# Side-chain swaps in a nanobody against a Gemella response regulator

The target is a response regulator receiver domain protein from Gemella: MKILLIDDHKLIKIGIKVLLEDDEKISVIDDCASKTEFLEKIKDNIYNLFICDISLPDGSGYDILEIIKEKKLDAKVIILSMHEDKSYIKKALRLGASGYVTKSTAHEEILQAIDKVIVKDEIYLNDKYATIFYELFKEDKEIELSEREKEVGRYIVEGYTLTDIGEKLFLSVKTVDTYKKRLMEKTNTKKRSELVEYLKNNLIL

The starting binder is a nanobody (VHH): QLQLVESGGGLVQAGGSMRLSCAASRNDGGYLMGWHRQAPGKQRELVAKIIRDLTEYADSVKGRFTISRDNTKNTVYLQMNSLKVEDTAVYYCAAVSLVTNLYYWGQGTQVTVSS

In silico complex, binder last:
């Protein structure tokens, strides 16, 4: 696997590289010190794992998480941070982090975290923070579509044009397009084909 | 997109047992996994959900049903014991992103409990 370390602290990166140097599953360990350098690295490289500090000179590890999500990179992220407050950890998980390790315990945890995230495809979090999973677990609920959104969605799945849908529902094309955009936002899709696939397969209409 | 495929449903006599399986098309470690069911003419309801070691069950199935996960096979199981006629439904596997609350559903498997 290929790993990118994103941290402006040289000693942390050296320490992580030393901990990882004997693992046969790791083919490459690159590093960078900023969001800008991260963006340059991912132009020419495909990484399986990012290990990212929250504090960067030109942004945050949260920005990195958002970029990875926006670009739909097929990679895992472990946050490595000085911050131990539950609010930092919860935010990282909500932005799509697969693990959170504090710098104070990284020497004890990072190998286990990588194994759990990459090999087992699980979220890594130290057991002392397990209540965060409970809080997130209790807050889940399915997104809801309005009846109008469902009607438009059904016609979209059946292959009707926005003009045809407007005629069938007595709505302007612009109003139908607004419903389509709401559907795409709620389903986290960017193309009509992705929207159709999601709506057909996921019991939401 | 993440795809889920249920299996293991069918016909069983009341008091019997059955195990449902849900295979995911990729690793889903960032997802809450669960089972829902929909009886004829009723709304879909949560049956059980799991993330890591945390489980939650509907009151109507506590003590009878057990949800479990095999991360090596990307599979979630629902062990259903002491089945009742009221458990008759289409059972759907679900995966939920804890970030977006976006649900991914299987196509469902029929469970029929005869008296």
């Amino acid at each position: 696997m290929k790993i990118l370390l994103i941290d402006d602290h040289k000693l942390i990166k050296i320490g992580i590289k030393v901990l990882l140097e004997d693992d046969e599953k790791i083919s490459v360990i690159d590093d960078c010190a900023s969001k800008t350098e991260f963006l340059e690295k991912i132009k020419d490289n495909i990484y399986n794992l990012f290990i990212c500090d929250i504090s960067l000179p030109d942004g945050s590890g949260y920005d990195i998480l958002e970029i990875i999500k926006e670009k739909k990179l097929d990679a895992k992220v472990i946050i490595l941070s000085m911050h131990e407050d539950k609010s930092y950890i919860k935010k990282a998980l909500r932005l799509g982090a697969s693990g959170y390790v504090t710098k104070s315990t990284a020497h004890e945890e990072i190998l286990q975290a990588i194994d759990k995230v990459i090999v087992k495809d699980e979220i890594y979090l130290n057991d002392k923070y397990a209540t965060i999973f409970y809080e997130l677990f209790k807050e889940d609920k399915e997104i809801e579509l309005s009846e109008r959104e469902k009607e438009v969605g059904r016609y979209i799945v059946e292959g009707y044009t926005l003009t045809d849908i407007g005629e069938k529902l007595f709505l302007s094309v612009k109003t139908v397009d607004t419903y389509k955009k709401r559907l795409m936002e709620k389903t986290n899709t960017k193309k009509r084909s992705e929207l159709v696939e999601y709506l057909k397969n996921n019991l939401i209409l | 997109q993440l795809q889920l495929v249920e299996s293991g449903g069918g016909l069983v006599q009341a008091g019997g047992s059955m195990r449902l399986s849900c295979a995911a098309s990729r690793n889903d470690g960032g997802y809450l996994m669960g089972w829902h069911r929909q009886a004829p003419g009723k709304q879909r309801e949560l049956v059980a959900k799991i993330i890591r070691d945390l489980t939650e069950y509907a009151d109507s199935v506590k003590g009878r049903f057990t949800i479990s996960r095999d991360n090596t096979k990307n599979t979630v199981y629902l062990q259903m014991n002491s089945l009742k006629v009221e458990d008759t439904a289409v059972y759907y596997c679900a995966a939920v992103s804890l970030v977006t609350n976006l649900y991914y559903w299987g196509q469902g498997t029929q469970v029929t409990v005869s008296s």

Residues are numbered sequentially along each chain, without an antibody numbering scheme. All structures and all effects on binding are computed rather than measured.

## The site

The target offers an aromatic helix face (F133, Y134, F137), followed by a mostly acidic stretch (E139, D140, K141, E142). Binder L32 in CDR1 and K49, I51, R52, L54 and E56 in CDR2 gather around the aromatic face. Binder K49, CDR3 residue Y103 and framework residue R44 engage the acids. Other CDR3 and framework residues reach target R94, T187, Y198, N202 and L203.

Each variant is built on, and compared with, the working design: the best so far, initially the starting binder.

## L32D and I51N

Binding by the L32D/I51N variant is predicted to trail that of the working design by a wide margin. Binder L32 and I51 both rest against target F137, and with the swaps the nanobody cannot be placed reliably. Small polar groups probably cover that ring poorly, and burying an aspartate costs it its bound water. Neither swap is kept.

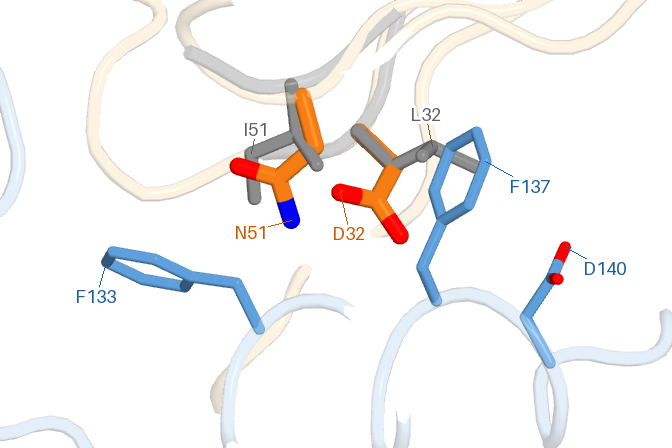
L32D and I51N laid onto the earlier pose, with old side chains gray, new ones orange, and target F133, F137 and D140 blue. Dashes in these pictures mark polar contacts in a single prediction; some don't hold up in repeat predictions, and the text doesn't count them.

## L32W and K49I

L32W with K49I is expected to make a much looser binder. Binder K49 lies against target F137, hydrogen-bonds to its backbone and forms a salt bridge with target D140. Isoleucine cannot supply those polar interactions, and tryptophan may crowd the space beside F137. No dependable model separates these possibilities, and both swaps are dropped.

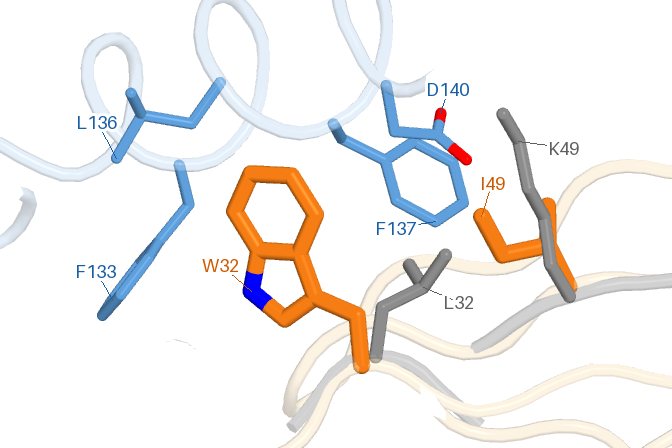
L32W and K49I laid onto the earlier pose, beside target F133, L136, F137 and D140.

## V96F and Y103R

Predicted binding after V96F and Y103R is stronger. In CDR3, V96 has no consistent partner, whereas the larger F96 reaches target E139 and D140. Binder Y103 hydrogen-bonds to target D140; R103 bonds to that residue's backbone and forms salt bridges with D140 and E142, still lying along K141 and E142.

Binder L98 and L102 also gain contact with target L136 and I143 respectively, while binder W105 stops packing against E142. Filling a gap and matching charge are both plausible causes. The pair enters the working design.

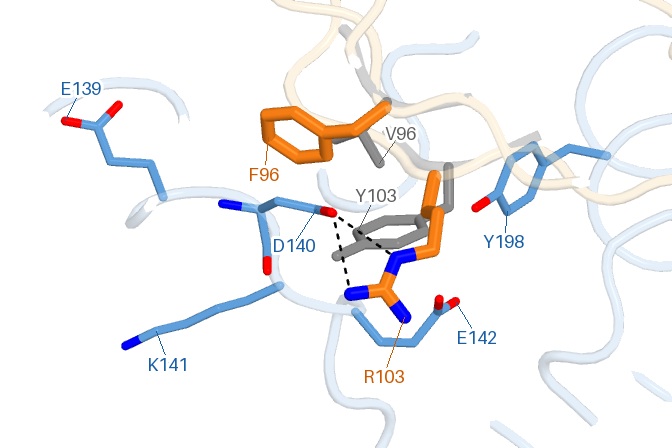
V96F and Y103R with target E139, D140, K141, E142 and Y198.

## V99T and R103Q

Modelled binding by the V99T/R103Q variant falls far behind that of the working design. Binder V99, in CDR3, only grazes target K69, R94 and G96, while R103 pairs with target D140 and E142. Neutral glutamine cannot form those salt bridges, which may matter, but the complex is uncertain and threonine may contribute. The working design is unchanged.

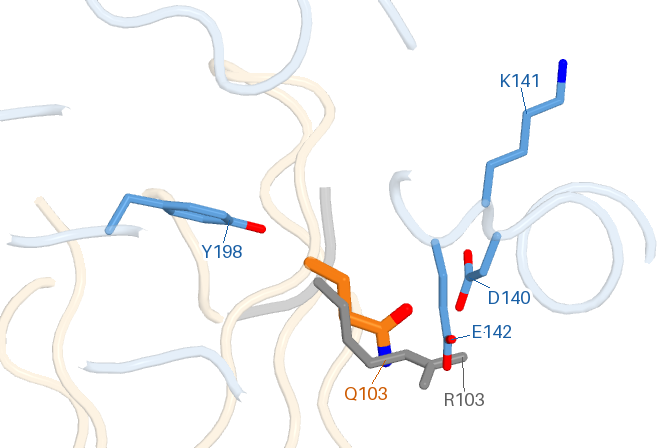
R103Q with target D140, K141, E142 and Y198.

## G29N

G29N is predicted to make the binder far looser. Binder G29, in CDR1, scarcely meets target I123, so its contacts do not explain why the variant has no clear binding position. Glycine fits tight spaces and adopts backbone angles that other residues resist, and the loop may need either property. G29 stays.

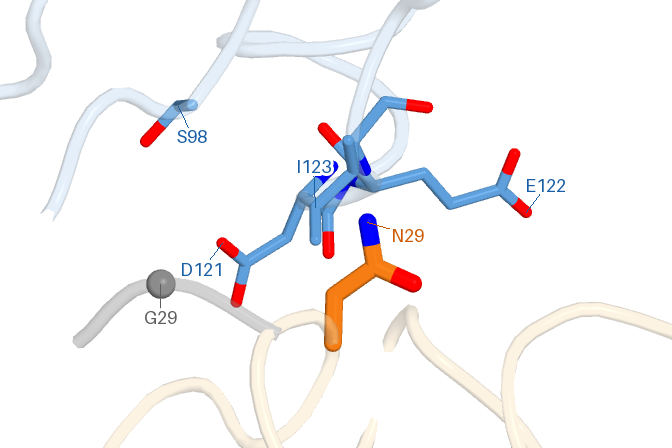
G29N laid onto the earlier pose, near target S98, D121, E122 and I123.

## G29V and L102E

Computed binding after G29V and L102E is much weaker. Valine puts a branched side chain at the same glycine near target I123. Glutamate puts a charge where binder L102, in CDR3, nestles against target I143, T187 and Y198. Either could be disruptive, and no trustworthy structure emerges. Both swaps are set aside.

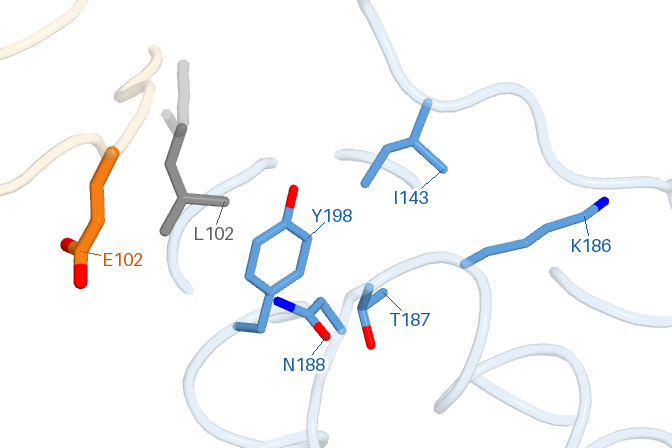
L102E with target I143, K186, T187, N188 and Y198.

## R52L and F96W

Binding by the R52L/F96W variant is predicted to fall well short of the working design's. Binder L52 keeps the arginine's contact with target F133 but gives up its salt bridge to D127. Binder W96 gains a hydrogen bond to target D140 but no longer packs against E139, and binder K49 loses its salt bridge to D140. The larger ring may disturb the arrangement around that aspartate, though the pair cannot establish this. Neither swap is retained.

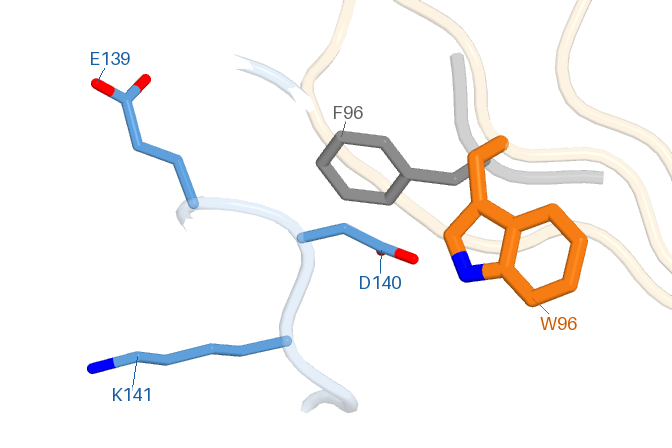
F96W with target E139, D140 and K141.

## R52Y and L102Y

R52Y with L102Y is expected to loosen binding greatly. Tyrosine replaces both the binder arginine beside target D127 and F133 and the leucine against target I143, T187 and Y198. A rigid ring may fit one or both spaces poorly, but the modelled placement is too uncertain to tell. The working design stands.

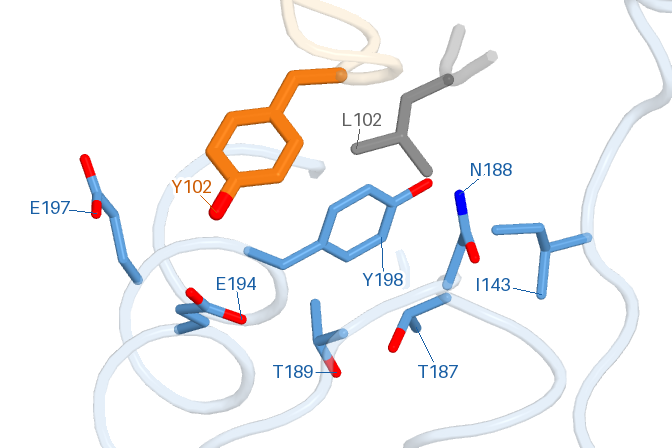
L102Y with target I143, T187, N188, E197 and Y198.

## L98F and N101K

Predicted binding after L98F and N101K is weaker. In CDR3, F98 keeps leucine's contact with target L136 and adds R94. Binder N101 only brushes target R94; K101 forms a salt bridge with target E139 but brings its positive charge close to that arginine.

Binder N71 and V99 also gain contacts, with target D121 and L95 respectively. Repulsion or a poorer fit may outweigh these additions, so a busier interface need not be a better one. Both swaps are dropped.

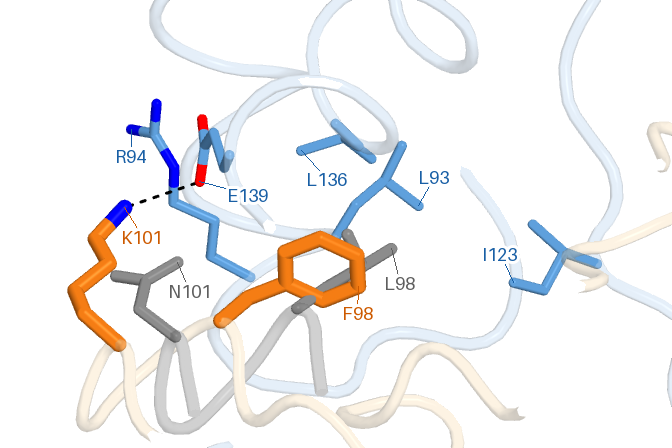
L98F and N101K with target R94, L136 and E139.

## K49H and L54T

Computed binding by the K49H/L54T variant lags far behind that of the working design. Histidine is shorter than lysine and mostly neutral, so it is unlikely to preserve the salt bridge to target D140. Threonine offers less nonpolar surface than binder L54 presents to target F133 and Y134. Without a reliable complex, both explanations remain inferences. K49 and L54 stay.

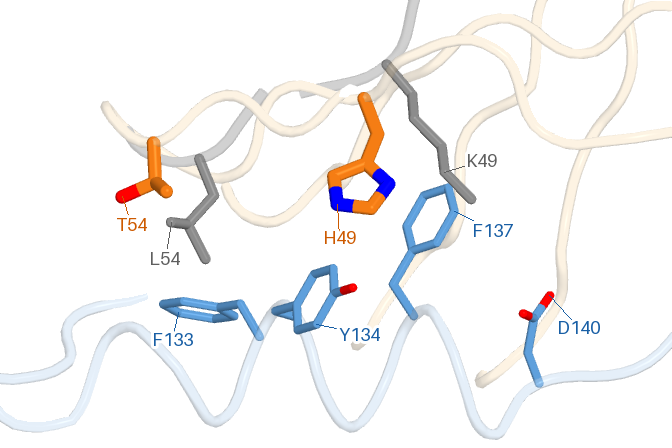
K49H and L54T with target F133, Y134, F137 and D140.

## K49V and E56M

K49V with E56M is predicted to give a far looser binder. Binder K49 and E56 both lean on target F137, and the variant has no well-defined placement. Methionine could in principle cover a ring, but valine cannot pair with target D140. The result again suggests a need for lysine at 49, although a second swap always accompanies its loss. Neither is kept.

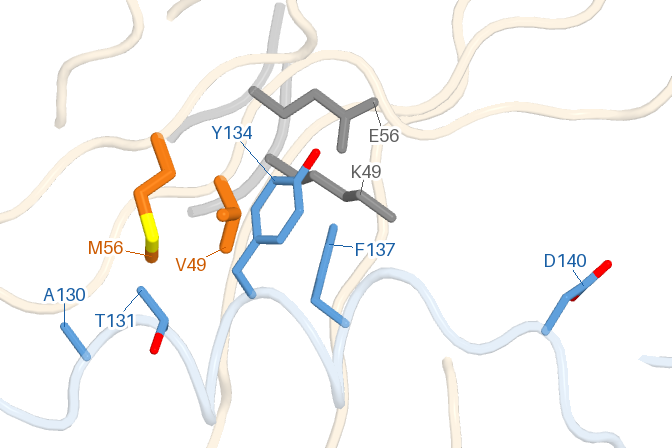
K49V and E56M with target Y134, F137 and D140.

## N101S and R103G

Modelled binding after N101S and R103G is much weaker. Binder N101 has little contact to lose at target R94. Glycine at 103, however, removes the whole side chain that engages target D140, K141 and E142, and may make CDR3 floppier. That seems the likelier cause, though no firm structure confirms it. The working design is unchanged.

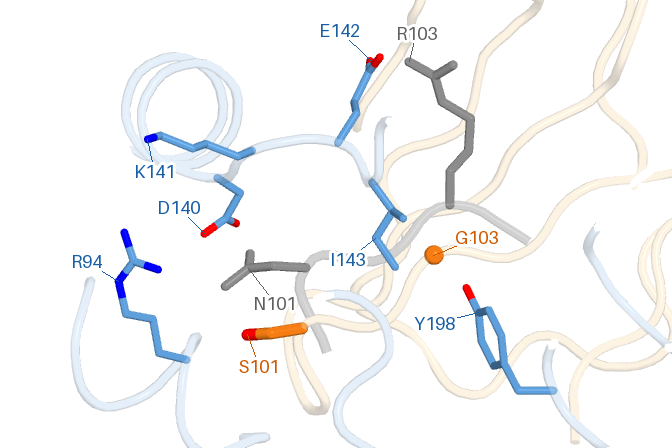
N101S and R103G with target R94, D140, K141, E142 and Y198.

## R52V

Binding by the R52V variant is predicted to surpass that of the working design. Binder V52 still contacts target F133, and the salt bridge to target D127 proves dispensable in the model. No new contact explains the gain. A compact, β-branched side chain may sit more comfortably here or steady CDR2. The earlier leucine and tyrosine are larger, but they came with other swaps, so the comparison is imperfect. R52V is carried forward.

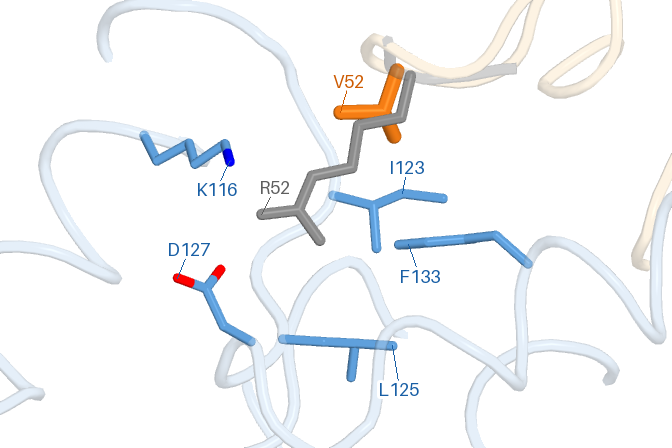
R52V with target K116, I123, L125, D127 and F133.

## N101Y

N101Y is expected to leave the binder neither appreciably tighter nor looser. Where asparagine only skims target R94, binder Y101 lies against R94, L136 and E139 and hydrogen-bonds to E139. Meanwhile binder D53 comes close to target E122, another negative charge. That repulsion, or the cost of stripping water from charged groups, may offset the added contact. N101 stays.

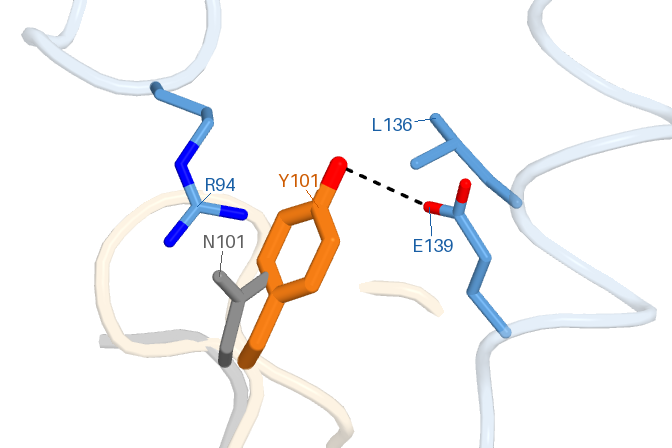
N101Y with target R94, L136 and E139.

## E56D and N101R

Predicted binding after E56D and N101R is far weaker. Shortening binder E56 may withdraw it from target F137. Arginine at 101, like the earlier lysine, may be repelled by target R94. The variant cannot be positioned with confidence, so the cause stays open, and both swaps are discarded.

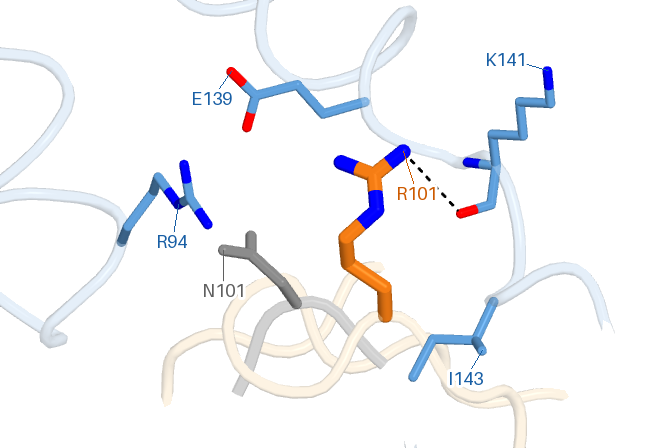
N101R with target R94, E139, K141 and I143.

## I51Y

Modelled binding by the I51Y variant exceeds that of the working design. Binder I51 touches target F133 and F137, and Y51 extends this coverage to L136. A broad ring probably suits this nonpolar helix face.

The nanobody also shifts. New hydrogen bonds join binder K49 to the backbone of target D140, and the backbones of binder T72 and L98 to target D121 and R94 respectively. Binder Q1 leaves target E194, E197 and Y198. The gain belongs to I51Y, though some of it may come through this repositioning. The swap joins the working design.

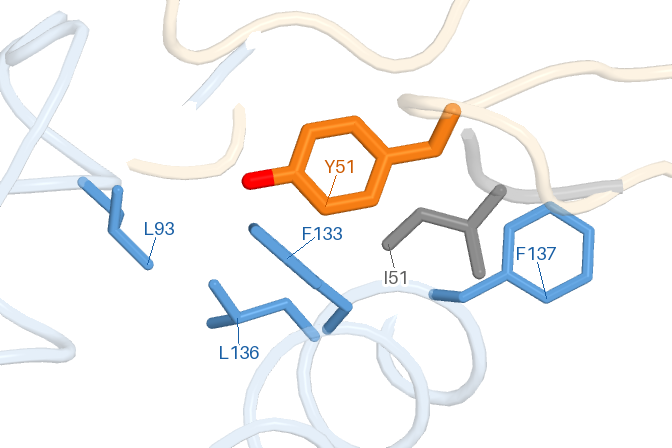
I51Y with target L93, F133, L136 and F137.

## V99Y and R103Y

V99Y with R103Y is predicted to make a tighter binder. Binder V99 now rests on target R94, whereas Y99 reaches E66, K69 and L95. Binder R103 at this stage retains only its salt bridge to target D140. Restoring tyrosine gives a hydrogen bond to D140, packing along D140, K141 and E142, and a bond from the binder backbone to target Y198.

Binder D28 and R44 gain salt bridges to target K69 and E142 respectively, and binder L32 meets D140, while the hydrogen bonds that arrived with I51Y disappear. Wider coverage by the rings may explain the improvement, but neither can be credited alone. Both are kept.

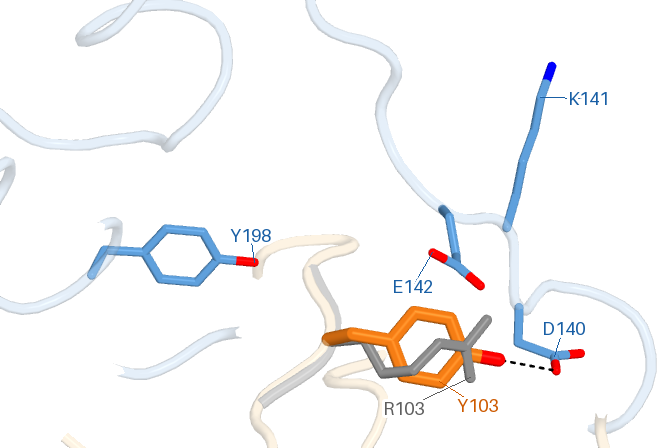
R103Y, with the old binder laid onto the new pose, beside target D140, K141, E142 and Y198.

## The resulting design

The best design overall is: QLQLVESGGGLVQAGGSMRLSCAASRNDGGYLMGWHRQAPGKQRELVAKIYVDLTEYADSVKGRFTISRDNTKNTVYLQMNSLKVEDTAVYYCAAFSLYTNLYYWGQGTQVTVSS

It differs from the start by I51Y, R52V, V96F and V99Y, with position 103 back at tyrosine. Its predicted binding is far stronger than the starting binder's, and its interface is modelled with confidence.

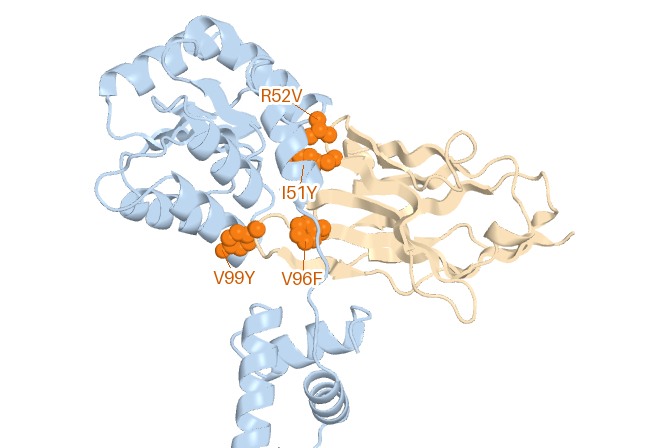
The final complex, with the target pale blue, the binder pale orange, and the side chains changed by I51Y, R52V, V96F and V99Y as orange spheres.

## What this target wants from a binder

The predictions favor nonpolar cover over target F133, Y134, L136 and F137. Single swaps support tyrosine at binder position 51 and compact valine at 52. Binder L32, L54 and E56 complete this surface, and variants that shorten them or make them more polar fare badly, always in paired swaps.

Around target D140 and E142, the favored arrangement has lysine at binder 49, phenylalanine at 96 and a large hydrogen-bonding side chain, tyrosine or arginine, at 103. On the flanks, it has binder Y99 against target E66, K69 and L95, and binder L102 against target I143, T187 and Y198. These preferences also rest on pairs. Binder R44, Y104 and W105 add contacts but are never varied.

The predictions argue against replacing binder G29 and, less directly, against losing K49, placing a positive charge at 101 near target R94, putting glutamate or tyrosine at 102, or reducing 103 to glutamine or glycine. They favor judging a new salt bridge or contact together with its neighbors, since adding one does not by itself ensure stronger predicted binding.